Q: The target is a bacterial IS200/IS605 family transposase: MPEDNIHCARGVSSLKAHLVLVPNYRRKVLTRKMLIRLESIFSTLMSKWEGSLVEFNGETDHVHLLIQYNPQTQLSKLINNLKTVSSRYLRKEFSDQINKDYSKKVFWTGGYFIASCGGVSVEQLKKYIQKS

The starting nanobody, numbered sequentially along its chain, is: EVQLVESGGGVVQPGGSLRLSCAASGFTLSDYSMYWYRQAAGIERELIAAISQNGMVYYVDSVKGRFTISRDNSENTMYLQMNSLRAEDTGLYYCARDNIEDETGTTLGSVASWGQGTLVTVSS

Backbone model:
């Protein structure tokens, strides 16, 4: 079946995707304070890109975003912006905690997991996150 | 114009309760993470409670179990219910909204400045 919410027509719909970001080495570094801050950062950045942060969930070792974005958005640029800005804010505001493990290292892993809605179920995504 | 107005402070005995309010105007409060900070004399402002856009809450250990952050979206107001107050809770209480800048340093939304705050005095 075709995906119901993906359209080619301008102004008819927007695209949704699941995005998972994992701290480098999958360390259990994300605190509740960090997660609250990350939700705000990602929500604000998505609005700047004329999209939205539909859902945000996080654990000590990963965050899961459900994002809604325009079909014309360069998704790789959007994702890089999300990673770069969030890393900068976390390092500035939680430096003692972050620098303990990441002083000269990239905070987020170089990759990310992304799936369009309808391509991978939320349960499959959770199993992927838990398994790694 | 983005504005945040704190109220509800006062003088209370140890063990007493107060409810602080943070009335927001110029933006929809539920679209942002919101914060309560406290500043005692001679000490830097301390984040004591936060509520995220999706309802995730944080409390600093010294207030956990005694303070409850909440919001009423119909009144565009955030609250801090403070129970079992102690002398060390004395200070100025401020509410705040996130201030997020993009990679060019441009503020992506209005940020309420640190206002006057609301004074809480816990004394016997």
């Amino acid at each position: 079946m075709p995906e119901d919410n993906i359209h080619c027509a301008r102004g008819v719909s927007s695209l949704k995707a699941h995005l998972v970001l994992v701290p480098n080495y999958r360390r259990k570094v994300l605190t509740r304070k960090m997660l609250i801050r990350l939700e705000s950062i990602f929500s604000t950045l998505m609005s700047k890109w004329e999209g939205s942060l539909v859902e945000f969930n996080g654990e000590t070792d990963h965050v899961h975003l459900l994002i809604q974005y325009n079909p014309q958005t360069q998704l790789s640029k959007l994702i890089n912006n999300l990673k770069t800005v969030s890393s900068r804010y976390l390092r500035k505001e939680f430096s003692d905690q972050i620098n303990k493990d990441y002083s000269k290292k990239v905070f987020w892993t170089g990759g990310y997991f992304i799936a369009s809605c309808g391509g991978v179920s939320v349960e499959q995504l959770k199993k992927y996150i838990q398994k790694s | 114009e983005v504005q945040l107005v704190e109220s509800g402070g006062g003088v209370v005995q140890p063990g007493g309760s107060l409810r602080l309010s943070c009335a927001a105007s110029g933006f929809t409060l539920s679209d942002y993470s919101m914060y309560w900070y406290r500043q005692a004399a001679g000490i830097e402002r301390e984040l004591i409670a936060a509520i995220s856009q999706n309802g995730m809450v944080y409390y600093v250990d010294s207030v956990k179990g005694r303070f409850t952050i909440s919001r009423d979206n119909s009144e565009n107001t955030m609250y801090l219910q403070m129970n079992s107050l102690r002398a060390e809770d004395t200070g100025l209480y401020y509410c705040a909204r996130d201030n997020i800048e993009d990679e060019t340093g441009t503020t992506l939304g209005s940020v309420a400045s640190w206002g006057q705050g609301t004074l809480v005095t816990v004394s016997s």

A: All structures here are computed, so every binding effect is a prediction rather than a measurement.

Q: How would the binder fare with Asn54→Leu, taking the start as the reference?

A: Asn54, in CDR2, lies against target Glu39 and hydrogen-bonds to the backbone of target Phe56. The mutant is predicted to do better and becomes the reference. Leucine gives up the Phe56 bond but keeps a backbone bond to Glu39 and reaches target Leu53 and Glu55. Broader contact with this strand probably outweighs the packing that binder Ala50 and Ser52 lose against target Ile36.

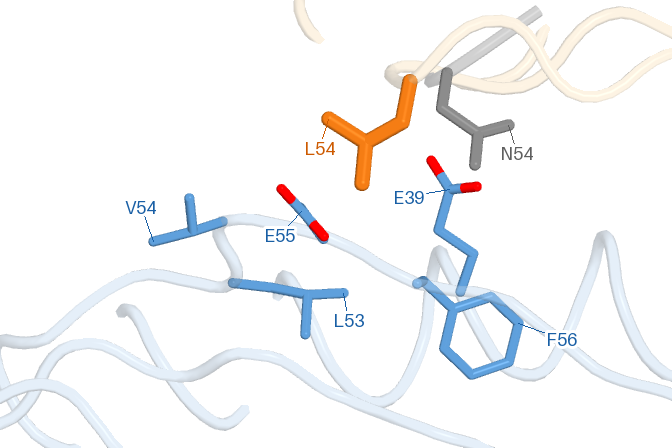
Asn54→Leu beside target Glu39 and Leu53 to Phe56, with the old side chain gray, the new one orange and target residues blue. Throughout, dashed lines are the polar contacts of just the one model drawn; the text goes by what most predictions agree on, which may be fewer bonds.

Q: What is the binding consequence of Met56→Tyr?

A: Met56, in CDR2, nestles among target Arg32, Leu35, Ile36 and Phe56. Predicted binding is greatly reduced. No reliable pose emerges, so the new contacts are unknown, but a rigid ring may not fit where flexible methionine does.

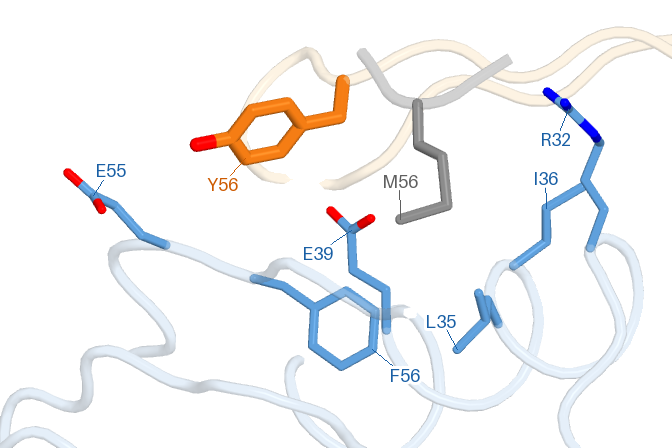
Met56→Tyr among target Arg32, Leu35, Ile36 and Phe56.

Q: Is Gln53→Tyr/Met56→Ala a gain or a loss?

A: In CDR2, Gln53 hydrogen-bonds to target Ser43 and, through its backbone, Glu39, while Met56 fills that largely hydrophobic patch. The prediction is a large loss, with the binder's placement uncertain. Alanine could leave a hollow and tyrosine could disrupt the Ser43 bond, but their effects cannot be separated.

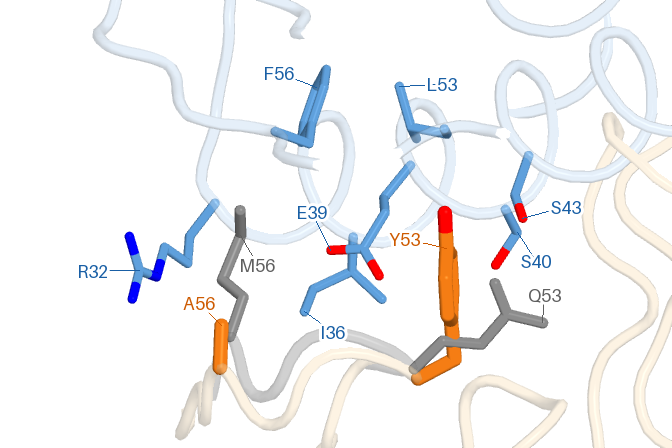
Gln53→Tyr/Met56→Ala laid onto the reference pose, near target Ile36, Glu39, Ser43 and Phe56.

Q: How would Thr106→Leu compare with the reference?

A: Thr106, in CDR3, only grazes target Tyr89. The mutant is likely far worse, and it cannot be placed on the target with confidence. So slight an original contact does not explain the drop.

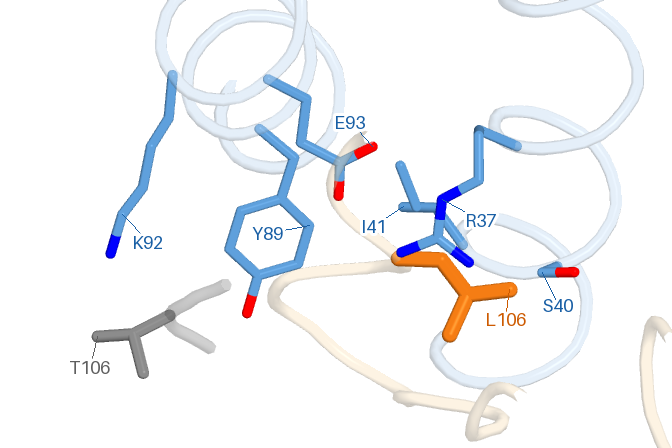
Thr106→Leu laid onto the reference pose, near target Tyr89, Lys92 and Glu93.

Q: What does Asp102→Leu do to binding?

A: In the reference, this CDR3 aspartate has no consistent partner on the target. Predicted binding is enhanced, and the substitution is carried forward alongside Leu54. Leu102 rests against target Thr44 and Leu45, and its backbone hydrogen-bonds to target Tyr89. A nonpolar side chain probably settles onto this helical surface more readily than a carboxylate, which is costly to take out of water.

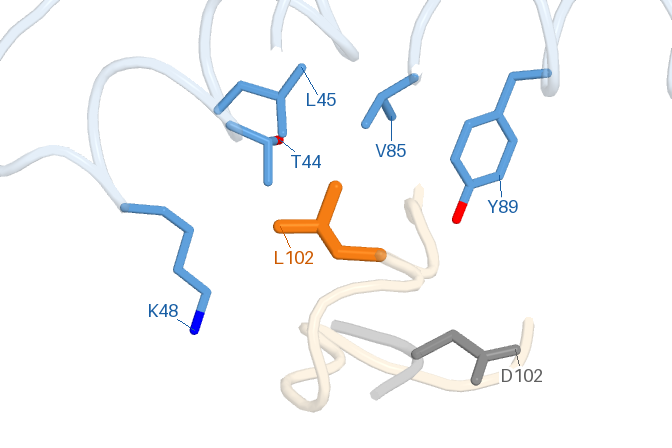
Asp102→Leu near target Thr44, Leu45 and Tyr89, with the old binder laid onto the new pose.

Q: Would Ala50→Asp be a gain or a loss?

A: Ala50, in CDR2, just brushes target Ile36. This is seemingly a heavy loss, and the model offers no dependable pose. A plausible cause is the charge introduced beside a hydrophobic side chain.

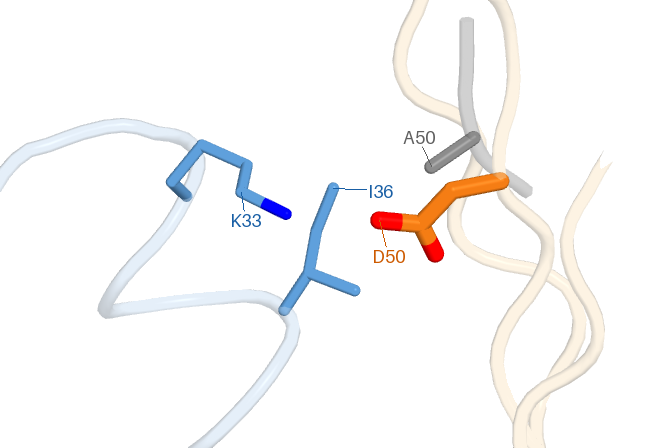
Ala50→Asp beside target Lys33 and Ile36.

Q: Were the binder to carry Ser52→Asn/Glu101→Phe, how would it fare?

A: Ser52 in CDR2 touches and hydrogen-bonds to target Glu39, and the backbone of Glu101 in CDR3 bonds to target Tyr89. The mutant is expected to fare far worse than the reference. Its position on the target is unresolved. Asparagine may be too long for serine's bond, though either substitution could be responsible.

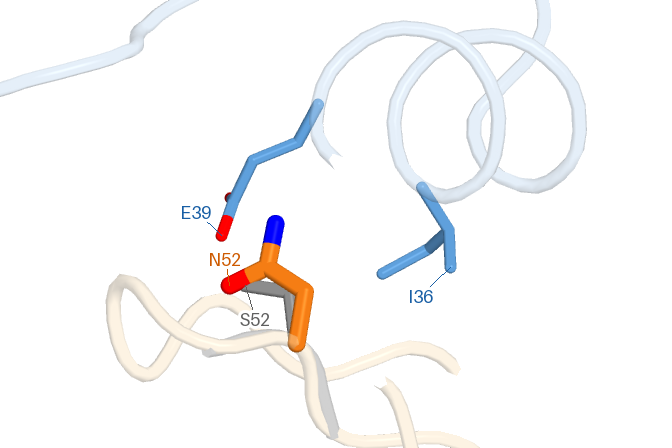
Ser52→Asn near target Ile36 and Glu39, with the mutant laid onto the reference pose.

Q: Summarise the effect of Ile100→Val/Glu101→Asp.

A: In CDR3, Ile100 leans on target Thr44, and Glu101 makes that backbone bond to target Tyr89. Modelled binding is enhanced, making this the new reference. Val100 still meets Thr44, while Asp101 only skims Tyr89. Both side chains are shorter but keep their chemistry. The contacts do not explain the gain, and neither substitution can be credited alone.

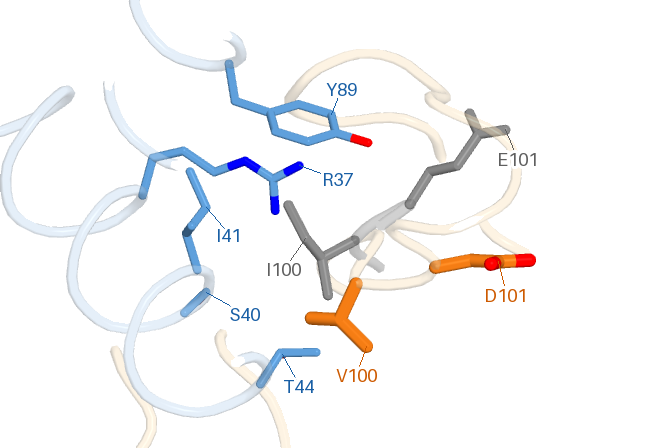
Ile100→Val/Glu101→Asp near target Ser40, Ile41, Thr44 and Tyr89.

Q: Does Asp98→Tyr come out as a gain or a loss?

A: Asp98, in CDR3, forms a salt bridge with target Arg37 and a hydrogen bond with target Ser40. The computed result is a large loss. Tyrosine lies against Arg37 but makes neither bond. Binder Ser33 also loses its bond to Ser40, and binder Asn99 its backbone bond to Arg37, although binder Leu108 gains contact with target Tyr89. The small acid appears to organise a wider polar network.

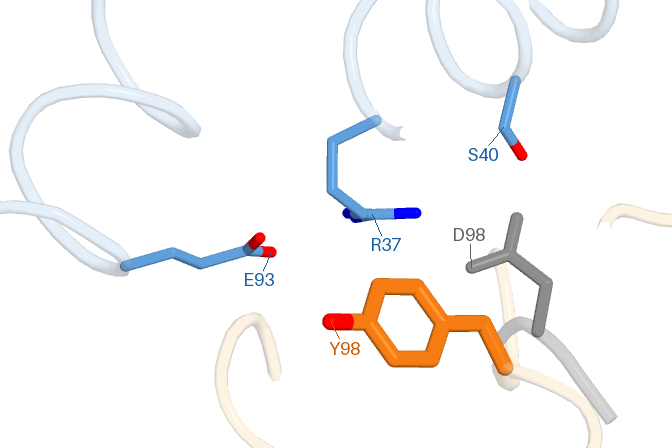
Asp98→Tyr with target Arg37, Ser40 and Glu93.

Q: How would Met56→Leu/Leu102→Gly fare?

A: Met56 occupies its patch between target Arg32, Leu35, Ile36 and Phe56, while Leu102 now touches target Thr44, Leu45, Lys48 and Tyr89. The mutant is likely far worse than the reference. Leu56 misses Phe56, and Gly102 retains only the backbone bond to Tyr89. Thinner packing is the probable cause, with each site's share unknown.

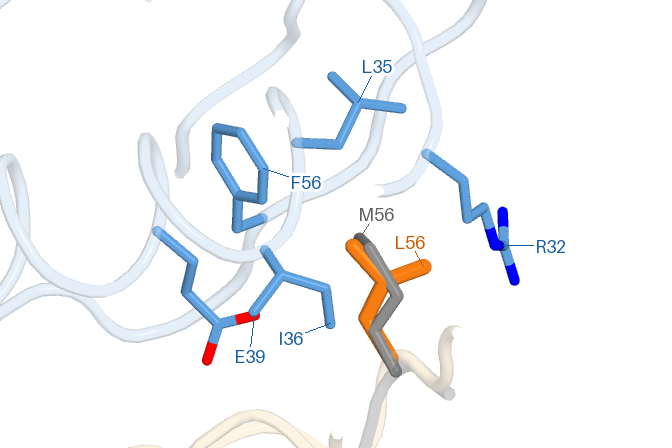
Met56→Leu among target Arg32, Leu35, Ile36 and Phe56.

Q: What is the consequence of Leu54→Asn?

A: Leu54 currently spans target Glu39, Leu53, Glu55 and Phe56. Restoring the starting residue reduces predicted binding. Asparagine regains its bond to the Phe56 backbone, and binder Ser52 and Gln53 pick up some packing, but leucine's spread across the strand is gone. As before, covering that surface seems worth more than the hydrogen bond.

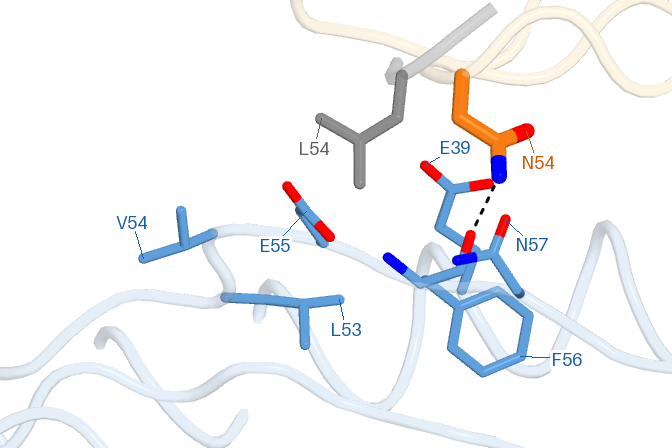
Leu54→Asn beside target Glu39 and Leu53 to Asn57.

Q: Is Leu54→Arg/Leu102→Gly a gain or a loss?

A: The first leucine covers target Glu39 and the strand, the second the helical surface around target Leu45 and Tyr89. A loss is predicted. Arg54 makes a salt bridge with Glu39 and bonds to the backbones of target Leu53 and Val54. However, Gly102 hardly reaches target Lys48 and Tyr89, and binder Gln53 loses its backbone bond to Glu39. The new polar bonds may not repay the lost packing, though arginine's own effect is not isolated.

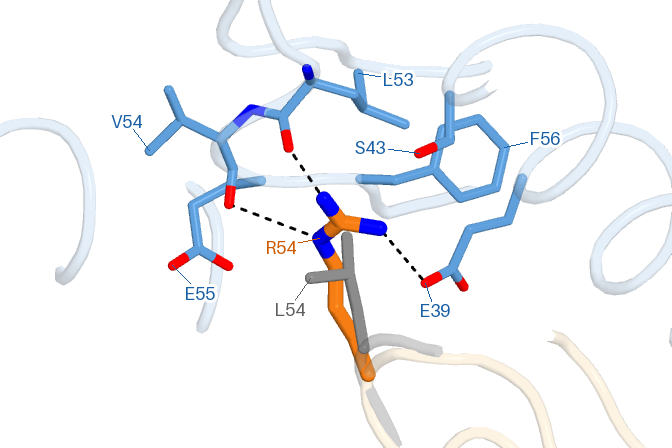
Leu54→Arg with target Glu39, Leu53, Val54 and Glu55.

Q: Where would Gln53→Ile/Asp98→Glu stand against the reference?

A: Gln53 bonds to target Ser43 and Glu39, and Asp98 to target Arg37 and Ser40. The mutant is likely worse. Glu98 keeps both of aspartate's interactions, but Ile53 keeps only the backbone bond to Glu39, and binder Val100 comes away from target Thr44. The missing Ser43 bond or a loop shifted by the longer acid could each contribute.

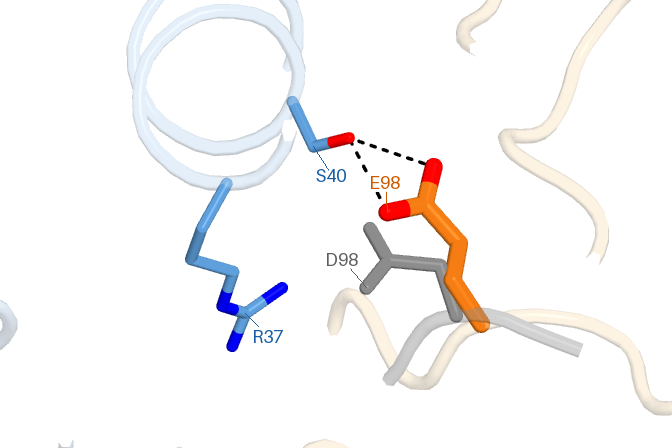
Asp98→Glu with target Arg37 and Ser40.

Q: Summarise what Gly105→Ser does to binding.

A: Gly105, in CDR3, bonds through its backbone to target Lys92. Predicted binding is essentially unaltered, so the reference keeps glycine. Serine bonds to target Glu93 instead, and binder Ser33 loses its bond to target Ser40. These polar changes seem roughly to cancel.

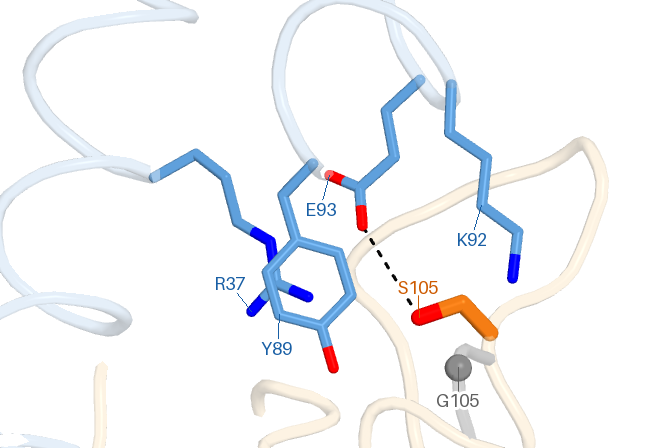
Gly105→Ser near target Lys92 and Glu93, with the old binder laid onto the new pose.

Q: Would Leu102→Asp count as a gain or a loss?

A: Leu102 sits against target Thr44, Leu45, Lys48 and Tyr89, with a backbone bond to the last. Returning to aspartate is a predicted loss. Only a faint contact with Tyr89 remains, supporting the idea that this surface prefers a nonpolar side chain.

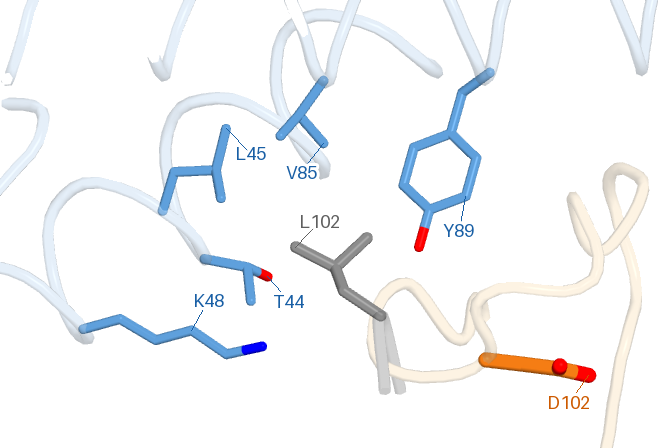
Leu102→Asp near target Thr44, Leu45, Lys48 and Tyr89.

Q: How would the binder fare with Leu102→Asp/Leu108→Phe?

A: Leu102 holds those same contacts, and Leu108, also in CDR3, lies against target Arg37. The mutant is expected to be far worse than the reference. Asp102 here forms a salt bridge with target Lys48, and Phe108 touches target Arg37 and Phe94. Since Leu102→Asp alone costs less, phenylalanine appears to add harm in this pairing, for reasons its contacts do not reveal.

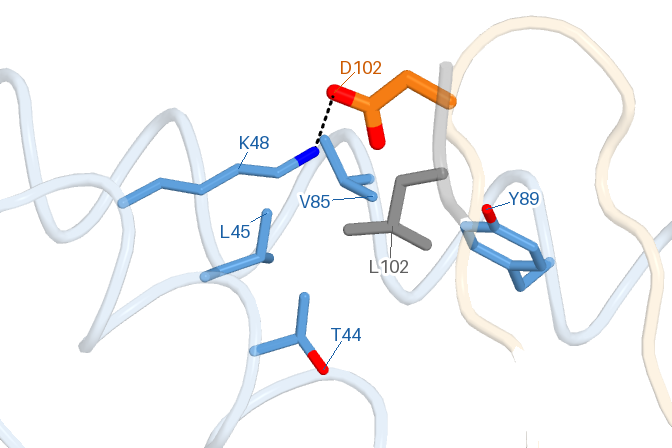
Leu102→Asp in the double mutant, near target Thr44, Leu45, Lys48 and Tyr89.

Q: Which design is best overall?

A: The one carrying Asn54→Leu/Ile100→Val/Glu101→Asp/Asp102→Leu, which is predicted to bind far better than the start and has a confidently modelled interface. Its sequence is: EVQLVESGGGVVQPGGSLRLSCAASGFTLSDYSMYWYRQAAGIERELIAAISQLGMVYYVDSVKGRFTISRDNSENTMYLQMNSLRAEDTGLYYCARDNVDLETGTTLGSVASWGQGTLVTVSS

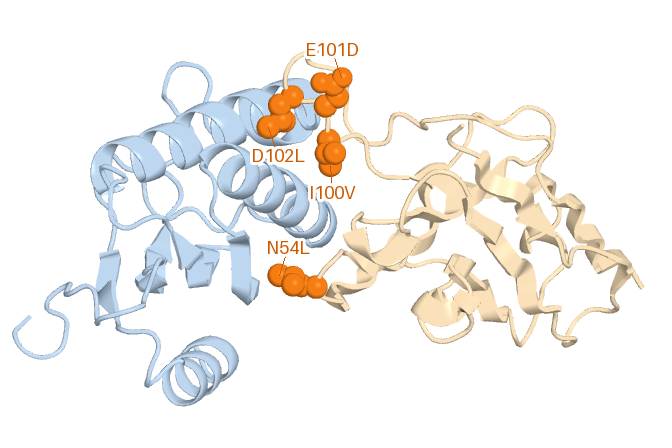
The whole final complex, with the target pale blue, the binder pale orange and side chains that differ from the start as orange spheres.

Q: What does this target want from a binder?

A: The predictions favor two areas of nonpolar packing supported by a polar network. In CDR2, they favor leucine at 54 across the target strand from Leu53 to Phe56, and methionine at 56 among target Leu35, Ile36 and Phe56. In CDR3, they favor leucine at 102 against target Thr44, Leu45, Lys48 and Tyr89, with the shorter Val100 and Asp101 as a pair beside it.

The polar network is best served by an acid at binder 98, facing target Arg37 and Ser40. The best design also keeps hydrogen-bonding side chains at 52 and 53 for target Glu39 and Ser43, while binder 105 accepts glycine or serine.

The predictions argue against tyrosine at binder 56 or 98, aspartate at 50 or 102, leucine at 106 and, less directly, glycine at 102 or phenylalanine at 108. Mutants that gain a hydrogen bond or salt bridge while giving up the leucine packing at 54 or 102 are consistently predicted to bind less well.